Client: The target is an amino acid thiolation domain containing protein from Pseudonocardiaceae.

Target sequence: MDSALADLGREYEVVVGRPLDRPHLDIFDLGLDSMAVLALIGRLRDLGYPVRMDDFVNAESLHEVARAMAGTRA

Starting nanobody, with both chains numbered sequentially: QVQLVESGGGLVQPGGSLRLSCVASGFTFSDYNMNWFRQAPGKEREFVAGVIRGDGSTYYADSVKGRFTVSRDDAKNTVYLQMNSLKPEDTGVYYCKRSGTLLNPSLWGQGTQVTVSS

Folding the sequences together gives this model.
Amino acid sequence: MDSALADLGREYEVVVGRPLDRPHLDIFDLGLDSMAVLALIGRLRDLGYPVRMDDFVNAESLHEVARAMAGTRA
Amino acid sequence: QVQLVESGGGLVQPGGSLRLSCVASGFTFSDYNMNWFRQAPGKEREFVAGVIRGDGSTYYADSVKGRFTVSRDDAKNTVYLQMNSLKPEDTGVYYCKRSGTLLNPSLWGQGTQVTVSS
């Protein structure tokens, strides 16, 4: 969980341009649209996480996405 | 019809208390994280407090910790914000928000005015 959230936060900052200070807020409050989510997925997959759009479609926060990422890195 | 309706705002003296309510309809309330935001005139809307679906964990902006308590009653489709030790800086319109996902956009209530002045 902690390393997955840290990786997600770093890649989020690259895509969005600001730190992930409140990972419990929804994707819209965090400045993510569909294109930004696709970019984030690509970056996380480059790190070895097998994330897909399915992991984001019903997630109400990036904290939920990080929970799903935990322990999945190839 | 999907909607959120806030109530309980008003005029109160510094140090006073108010309890806000937000009644939800048209969706399965227990499936969503619920949040309170506020907006003072000329300022951006800011996060105040949130309560998570499932375990009911709560989160607060630093400016309200220890003074405000968010809670939810899934049987009544209602989220509450108990505001104690109110300060003039707490003045603003308070909005109830249902968290969004890529499939279900976030939903905002109409807001309720809270004014803290002597």

Consultant: Every structure and binding effect here is inferred by computation rather than measured.

Client: If the Y59K+G100D+S106D nanobody were built, would it beat the starting design?

Consultant: Probably not; it is predicted to fall short. The binder's Tyr59, in CDR2, rests against target His24. In CDR3, Gly100 makes a backbone hydrogen bond to target Asp26, which Ser106 grazes. The variant has no reliable pose, perhaps because the new aspartates repel that acidic residue.

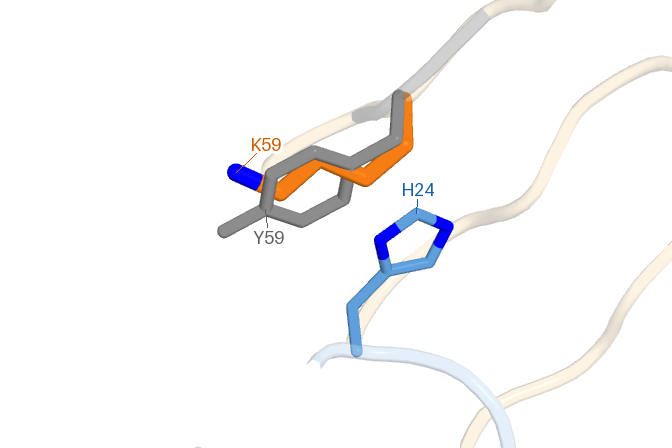
Y59K is overlaid on the earlier pose near target His24, with the old side chain gray, the new one orange and the target blue. Here and below, any dashes link polar atoms that lie close in one sampled model; the text goes by what most predictions agree on, which may be fewer bonds.

Client: Does R53V+S99D+G100P strengthen binding?

Consultant: No, predicted binding weakens, and the placement is uncertain. Valine cannot form the salt bridges from CDR2's Arg53 to target Glu60 and Glu64. Aspartate puts a like charge where binder Ser99 meets target Glu60, and proline restricts the backbone that bonds to target Asp26. Any of these could contribute.

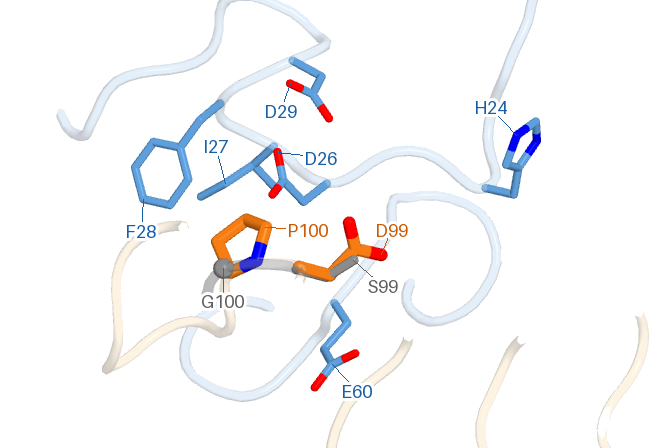
G100P and S99D are overlaid on the earlier pose with target Asp26, Asp29 and Glu60.

Client: Suppose I claim L103P+P105L is a better binder. Do you agree?

Consultant: I disagree; it is modelled as worse. In CDR3, Leu103 lies against target Val57 and Pro105 brushes target Phe28. Moving the proline may reshape the loop and cost a hydrophobic contact, though no dependable structure shows this.

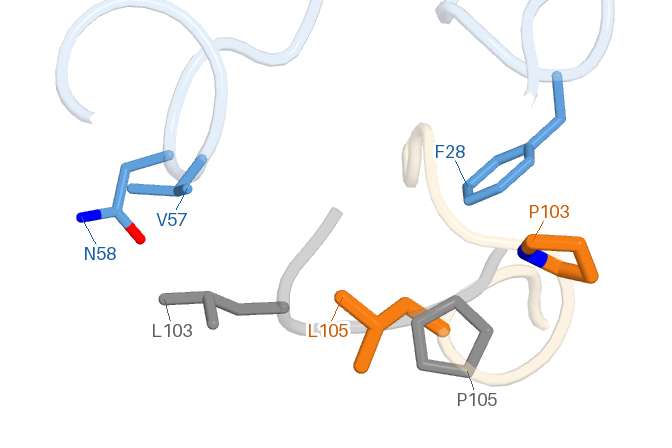
L103P and P105L are laid onto the earlier pose beside target Phe28, Val57 and Asn58.

Client: Would Y32K+L102H outdo the starting design?

Consultant: Probably not; expect weaker binding. CDR1's Tyr32 contacts target Glu60, while CDR3's Leu102 sits among target Ile27, Phe56 and Val57, sharing a backbone hydrogen bond with the last. Polar histidine may suit that greasy patch poorly, but the new contacts are uncertain.

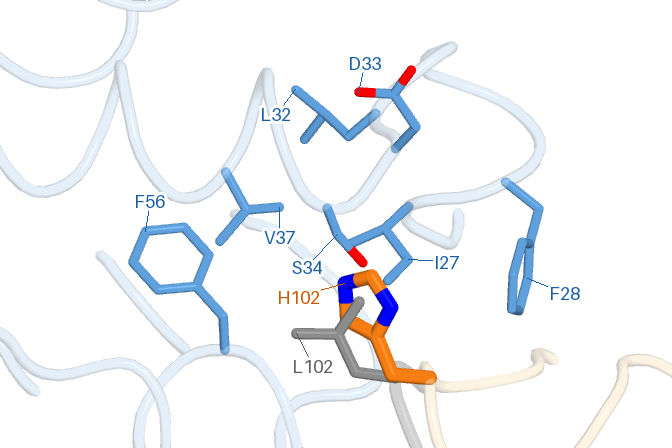
L102H is shown with target Ile27, Val37 and Phe56.

Client: Does R53W+Y59F tighten binding?

Consultant: No, computed binding is weaker, with no clear pose. Both mutations are in CDR2. Tryptophan gives up the charge that pairs with target Glu60 and Glu64, and phenylalanine removes a hydroxyl near target His24. This design cannot separate their effects.

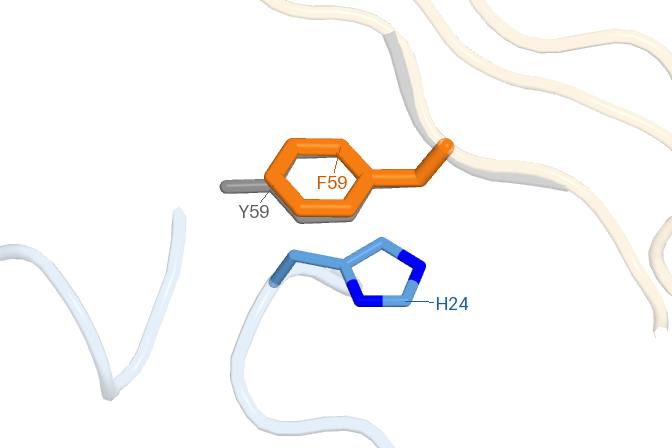
Y59F is overlaid on the earlier pose beside target His24.

Client: R53K+K97L+T101L binds better: agree or disagree?

Consultant: Disagree; the prediction is worse, and the pose unresolved. Binder position 53 stays positive, but CDR3 loses Lys97, which bridges to target Asp26 and Asp29, and Thr101, which hydrogen-bonds to the backbone of target Val57. Leucine side chains can do neither job.

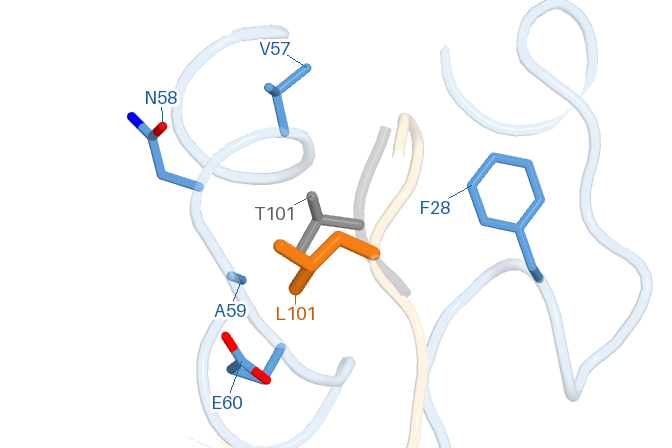
T101L appears with target Val57, Asn58, Ala59 and Glu60.

Client: If we built R98L+G100R, would it come out ahead?

Consultant: Probably not; it is predicted to trail. Binder Arg98 has no consistent target contact, though it might support CDR3. Replacing its neighbour Gly100 with a bulky residue could disturb the backbone bond to target Asp26. Where the variant sits is unclear.

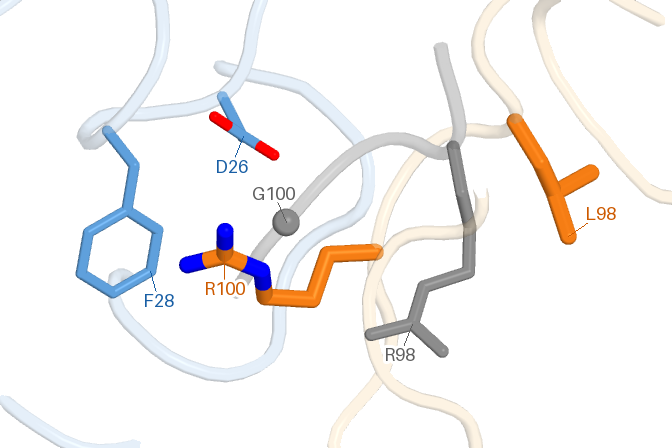
G100R and R98L are shown with target Asp26 and Phe28.

Client: Does D31E+P105K improve binding?

Consultant: Yes, predicted binding strengthens, and this becomes the current lead. In CDR1, Glu31 only grazes target Glu60, as aspartate does. In CDR3, Lys105 has no steady contact, where proline brushes target Phe28. The contacts don't explain the gain, and both mutations carry forward.

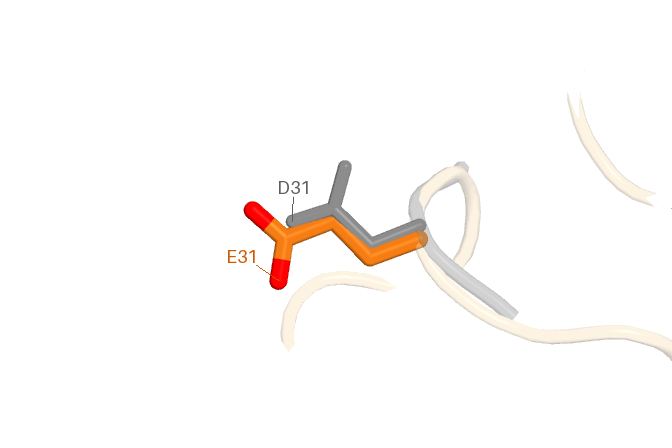
D31E is shown with no target residue close enough to draw.

Client: Say I claim that adding N33K+K97M+T101L beats the current lead. Agreed?

Consultant: No, it is modelled as far worse, without a trustworthy pose. CDR1's Asn33 touches target Glu60 and bonds to it through the backbone, and binder Thr101 lies along target Asn58 to Glu60. Both change, and methionine at binder position 97 cannot pair with target Asp26 and Asp29. Several polar anchors may go at once.

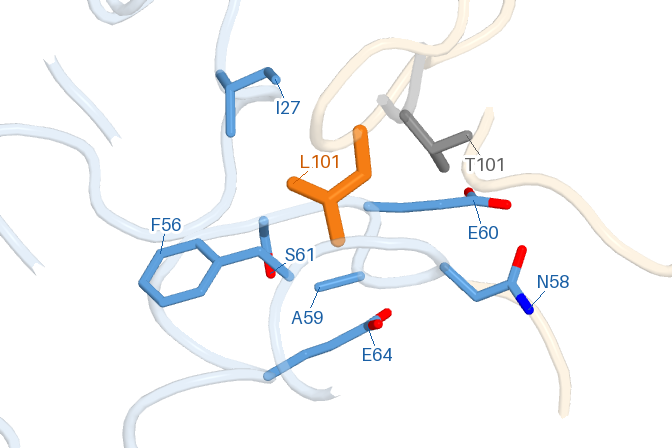
T101L is laid onto the earlier pose near target Asn58, Ala59 and Glu60.

Client: Would S99T+L102W+S106E beat the current lead?

Consultant: Probably not; it is expected to fall far short. Tryptophan may be too large for binder Leu102's hydrophobic site. Threonine adds a branch beside target Glu60, and glutamate brings negative charge near target Asp26. Without a settled pose, all three remain suspects.

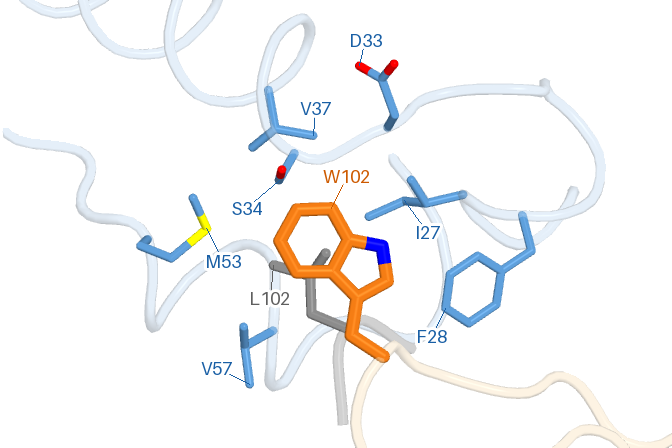
L102W appears among target Ile27, Val37, Met53 and Val57.

Client: Does N35L+Y59N+L102V strengthen binding?

Consultant: No, computed binding is much weaker, and the arrangement doubtful. CDR1's Asn35 only skims target Leu25, but the other mutations remove the ring against target His24 and shorten the side chain reaching target Ile27, Phe56 and Val57. Lost packing is a plausible cause.

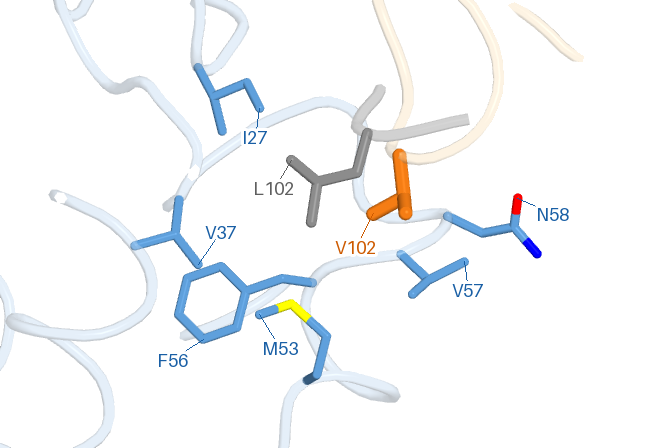
L102V is overlaid on the earlier pose with target Ile27, Phe56 and Val57.

Client: G100R alone makes a better binder: agree or disagree?

Consultant: Disagree; it is predicted to be far worse, with no reliable placement. Binder Gly100 offers its backbone to target Asp26. Arginine might seem a good match for an aspartate, but glycine's small size or backbone freedom probably matters more. That fits the losing designs with aspartate or proline here too.

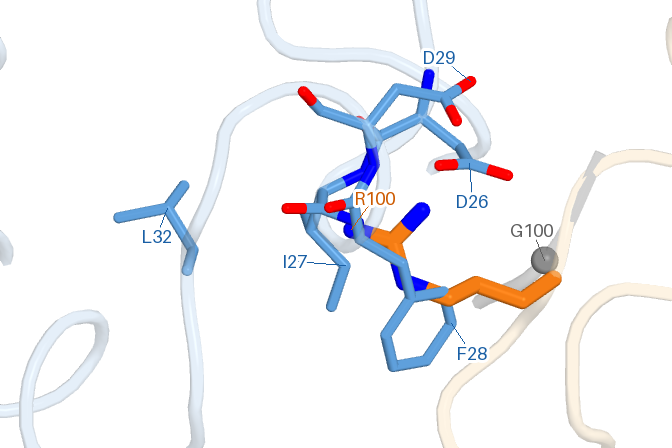
G100R is laid onto the earlier pose near target Asp26, Phe28 and Asp29.

Client: If N33Y were built, would it overtake the current lead?

Consultant: Probably not; predicted binding drops sharply. Binder Asn33 fits against target Glu60 and makes a backbone hydrogen bond to it. A large ring may crowd that arrangement, although the tyrosine's own contacts are uncertain.

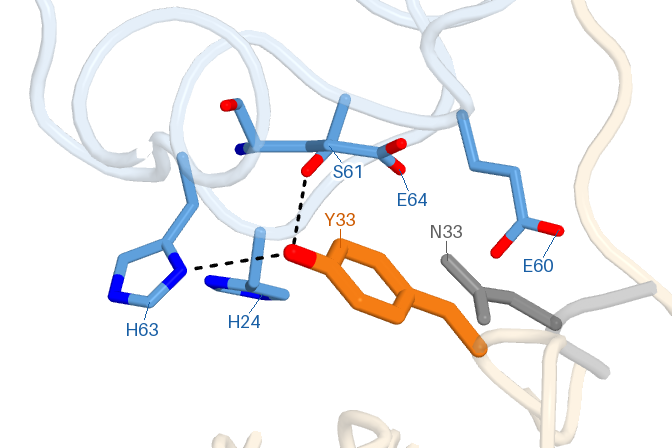
N33Y is shown with target His24, Glu60 and Glu64.

Client: Does Y32H strengthen binding?

Consultant: Yes, by a large predicted margin, so it joins the current lead. Tyrosine at this CDR1 position simply leans on target Glu60, whereas histidine keeps that contact and adds a hydrogen bond. The smaller ring seems to place a donor well for the carboxylate, outweighing the loss of binder Asn33's packing against the same glutamate.

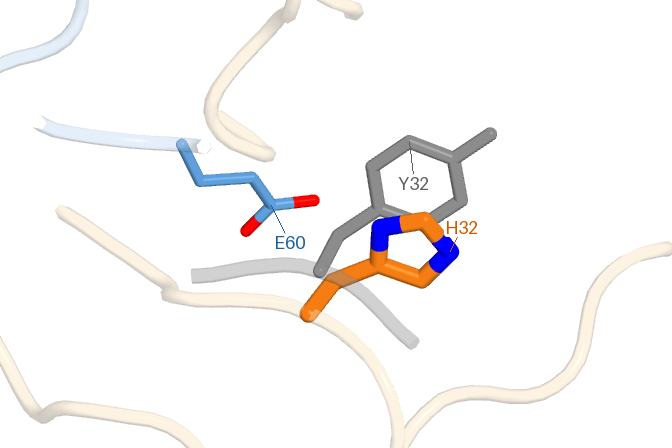
Y32H appears beside target Glu60.

Client: Suppose I claim T101R improves on that. Do you agree?

Consultant: I disagree; modelled binding is far worse. In the current lead, Thr101 hydrogen-bonds to the backbone of target Val57 and nestles against target Asn58, Ala59 and Glu60. Arginine removes that hydroxyl and may be hard to accommodate in this version of the binder. No convincing pose emerges.

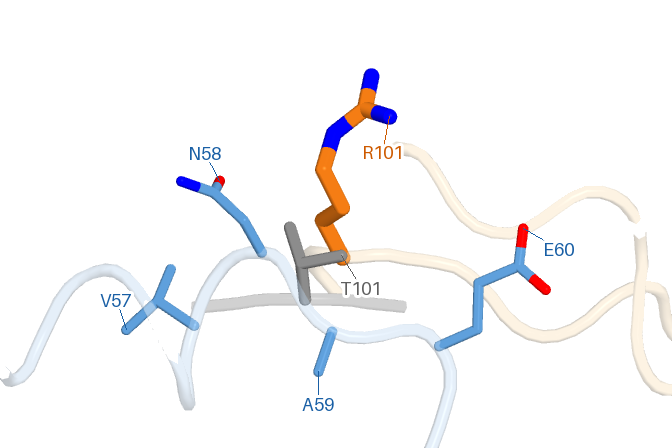
T101R is shown with target Val57, Asn58, Ala59 and Glu60.

Client: Would T101E+L102I outperform the current lead?

Consultant: Probably not; it is predicted to fall far behind, its position unresolved. The new glutamate may repel target Glu60. Isoleucine branches closer to the backbone than leucine, which could spoil binder Leu102's present fit against target Ile27, Val37, Phe56 and Val57.

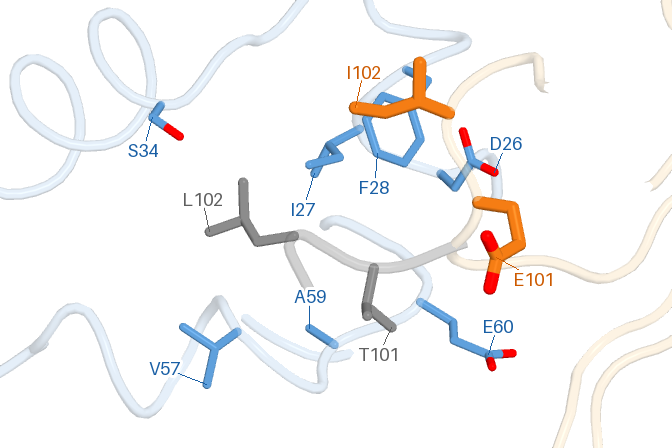
L102I and T101E are overlaid on the earlier pose with target Ile27, Val57 and Glu60.

Client: Does Y59F by itself help binding?

Consultant: No, computed binding weakens. The ring still meets target His24, but the binder's framework residue Phe47 loses its contact with that histidine. Removing the hydroxyl may shift how the two aromatic residues sit around it.

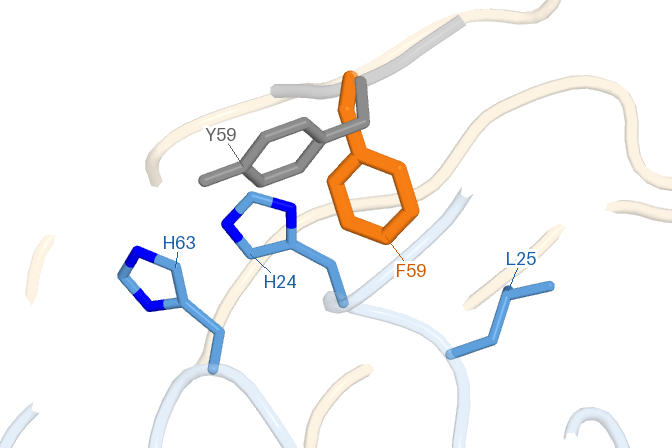
Y59F appears with target His24, Leu25 and His63.

Client: Y59F+T101R+N104L binds better than the current lead: agree or disagree?

Consultant: Agree; it is predicted to bind better, and all three mutations carry forward. Binder Arg101 trades threonine's bond to target Val57 for a salt bridge with target Glu60, while still touching target Asn58. Binder Phe59 stays on target His24, and Leu104, like asparagine, only brushes target Phe28. Binder Leu102 gains target Met53 and loses target Val37, while binder Phe47 and Leu103 let go of target His24 and Val57, respectively.

Y59F and T101R each lose alone, so context matters. Leu104 might reshape CDR3 to admit the arginine, but no design isolates it.

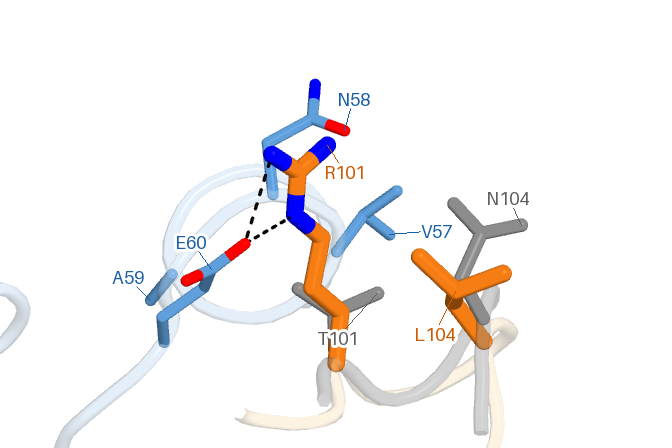
T101R and N104L are shown with target Val57, Asn58, Ala59 and Glu60.

Client: If H32Y+F59Y+K105P were built, would it beat the current lead?

Consultant: Probably not; expect much weaker binding. The restored Tyr59 still meets target His24, and Pro105 grazes target Phe28 as lysine does in the current lead. Binder Tyr32 touches target Glu60 but lacks histidine's hydrogen bond. That loss is a likely contributor, given the result for Y32H alone, though the other reversions may matter too.

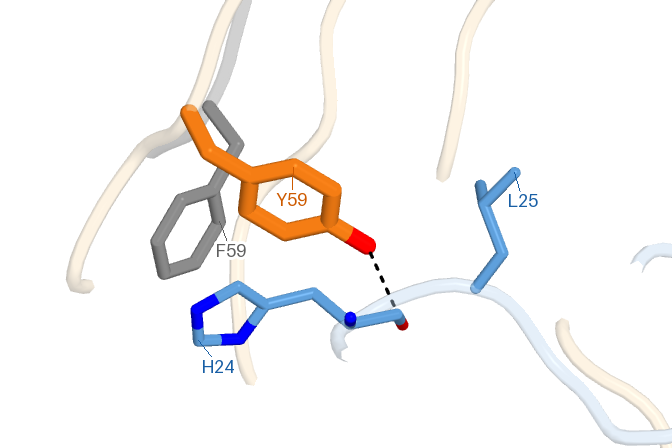
F59Y appears beside target His24 and Leu25.

Client: Which design is best overall?

Consultant: The one carrying D31E+Y32H+Y59F+T101R+N104L+P105K. It is predicted to bind far better than the start, and its interface is modelled with confidence.

Final sequence: QVQLVESGGGLVQPGGSLRLSCVASGFTFSEHNMNWFRQAPGKEREFVAGVIRGDGSTFYADSVKGRFTVSRDDAKNTVYLQMNSLKPEDTGVYYCKRSGRLLLKSLWGQGTQVTVSS

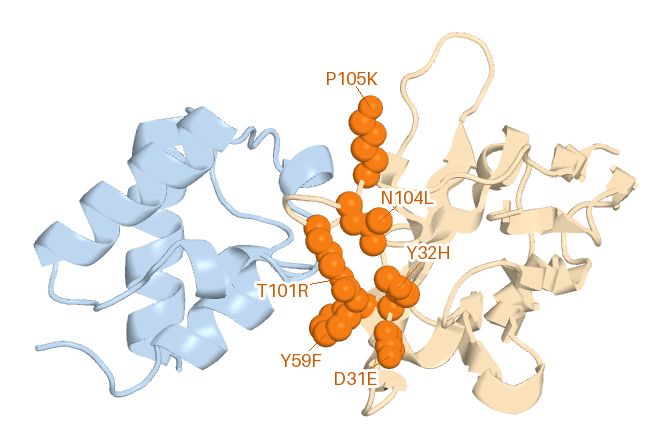
The whole final complex shows the target in pale blue and the binder in pale orange, with side chains that differ from the start as orange spheres.

Client: So what does this target want from a binder?

Consultant: The predictions favor hydrogen-bond donors and well-placed positive charges against two acidic patches. At target Glu60 and Glu64, the binder supplies hydrogen bonds from His32 and Asn33, salt bridges from Arg53 and Arg101, and a small side chain at Ser99. His32 has the clearest individual support, while Arg101 succeeds only alongside Phe59 and Leu104. At target Asp26 and Asp29, the binder uses a positive Lys97, with Gly100's backbone and Ser106 bonding to the first aspartate.

They also favor hydrophobic contacts of the proper shape: leucine at binder position 102 against target Ile27, Met53 and Val57, an aromatic ring at 59 against target His24, and framework Phe47 against target Arg22 and Leu25.

They argue against bulk at binder positions 33 and 100. Designs that replace Leu102, remove the charge at 53 or 97, or put acids at 99, 100, 101 or 106 also fare worse, though those warnings rest on combined mutations.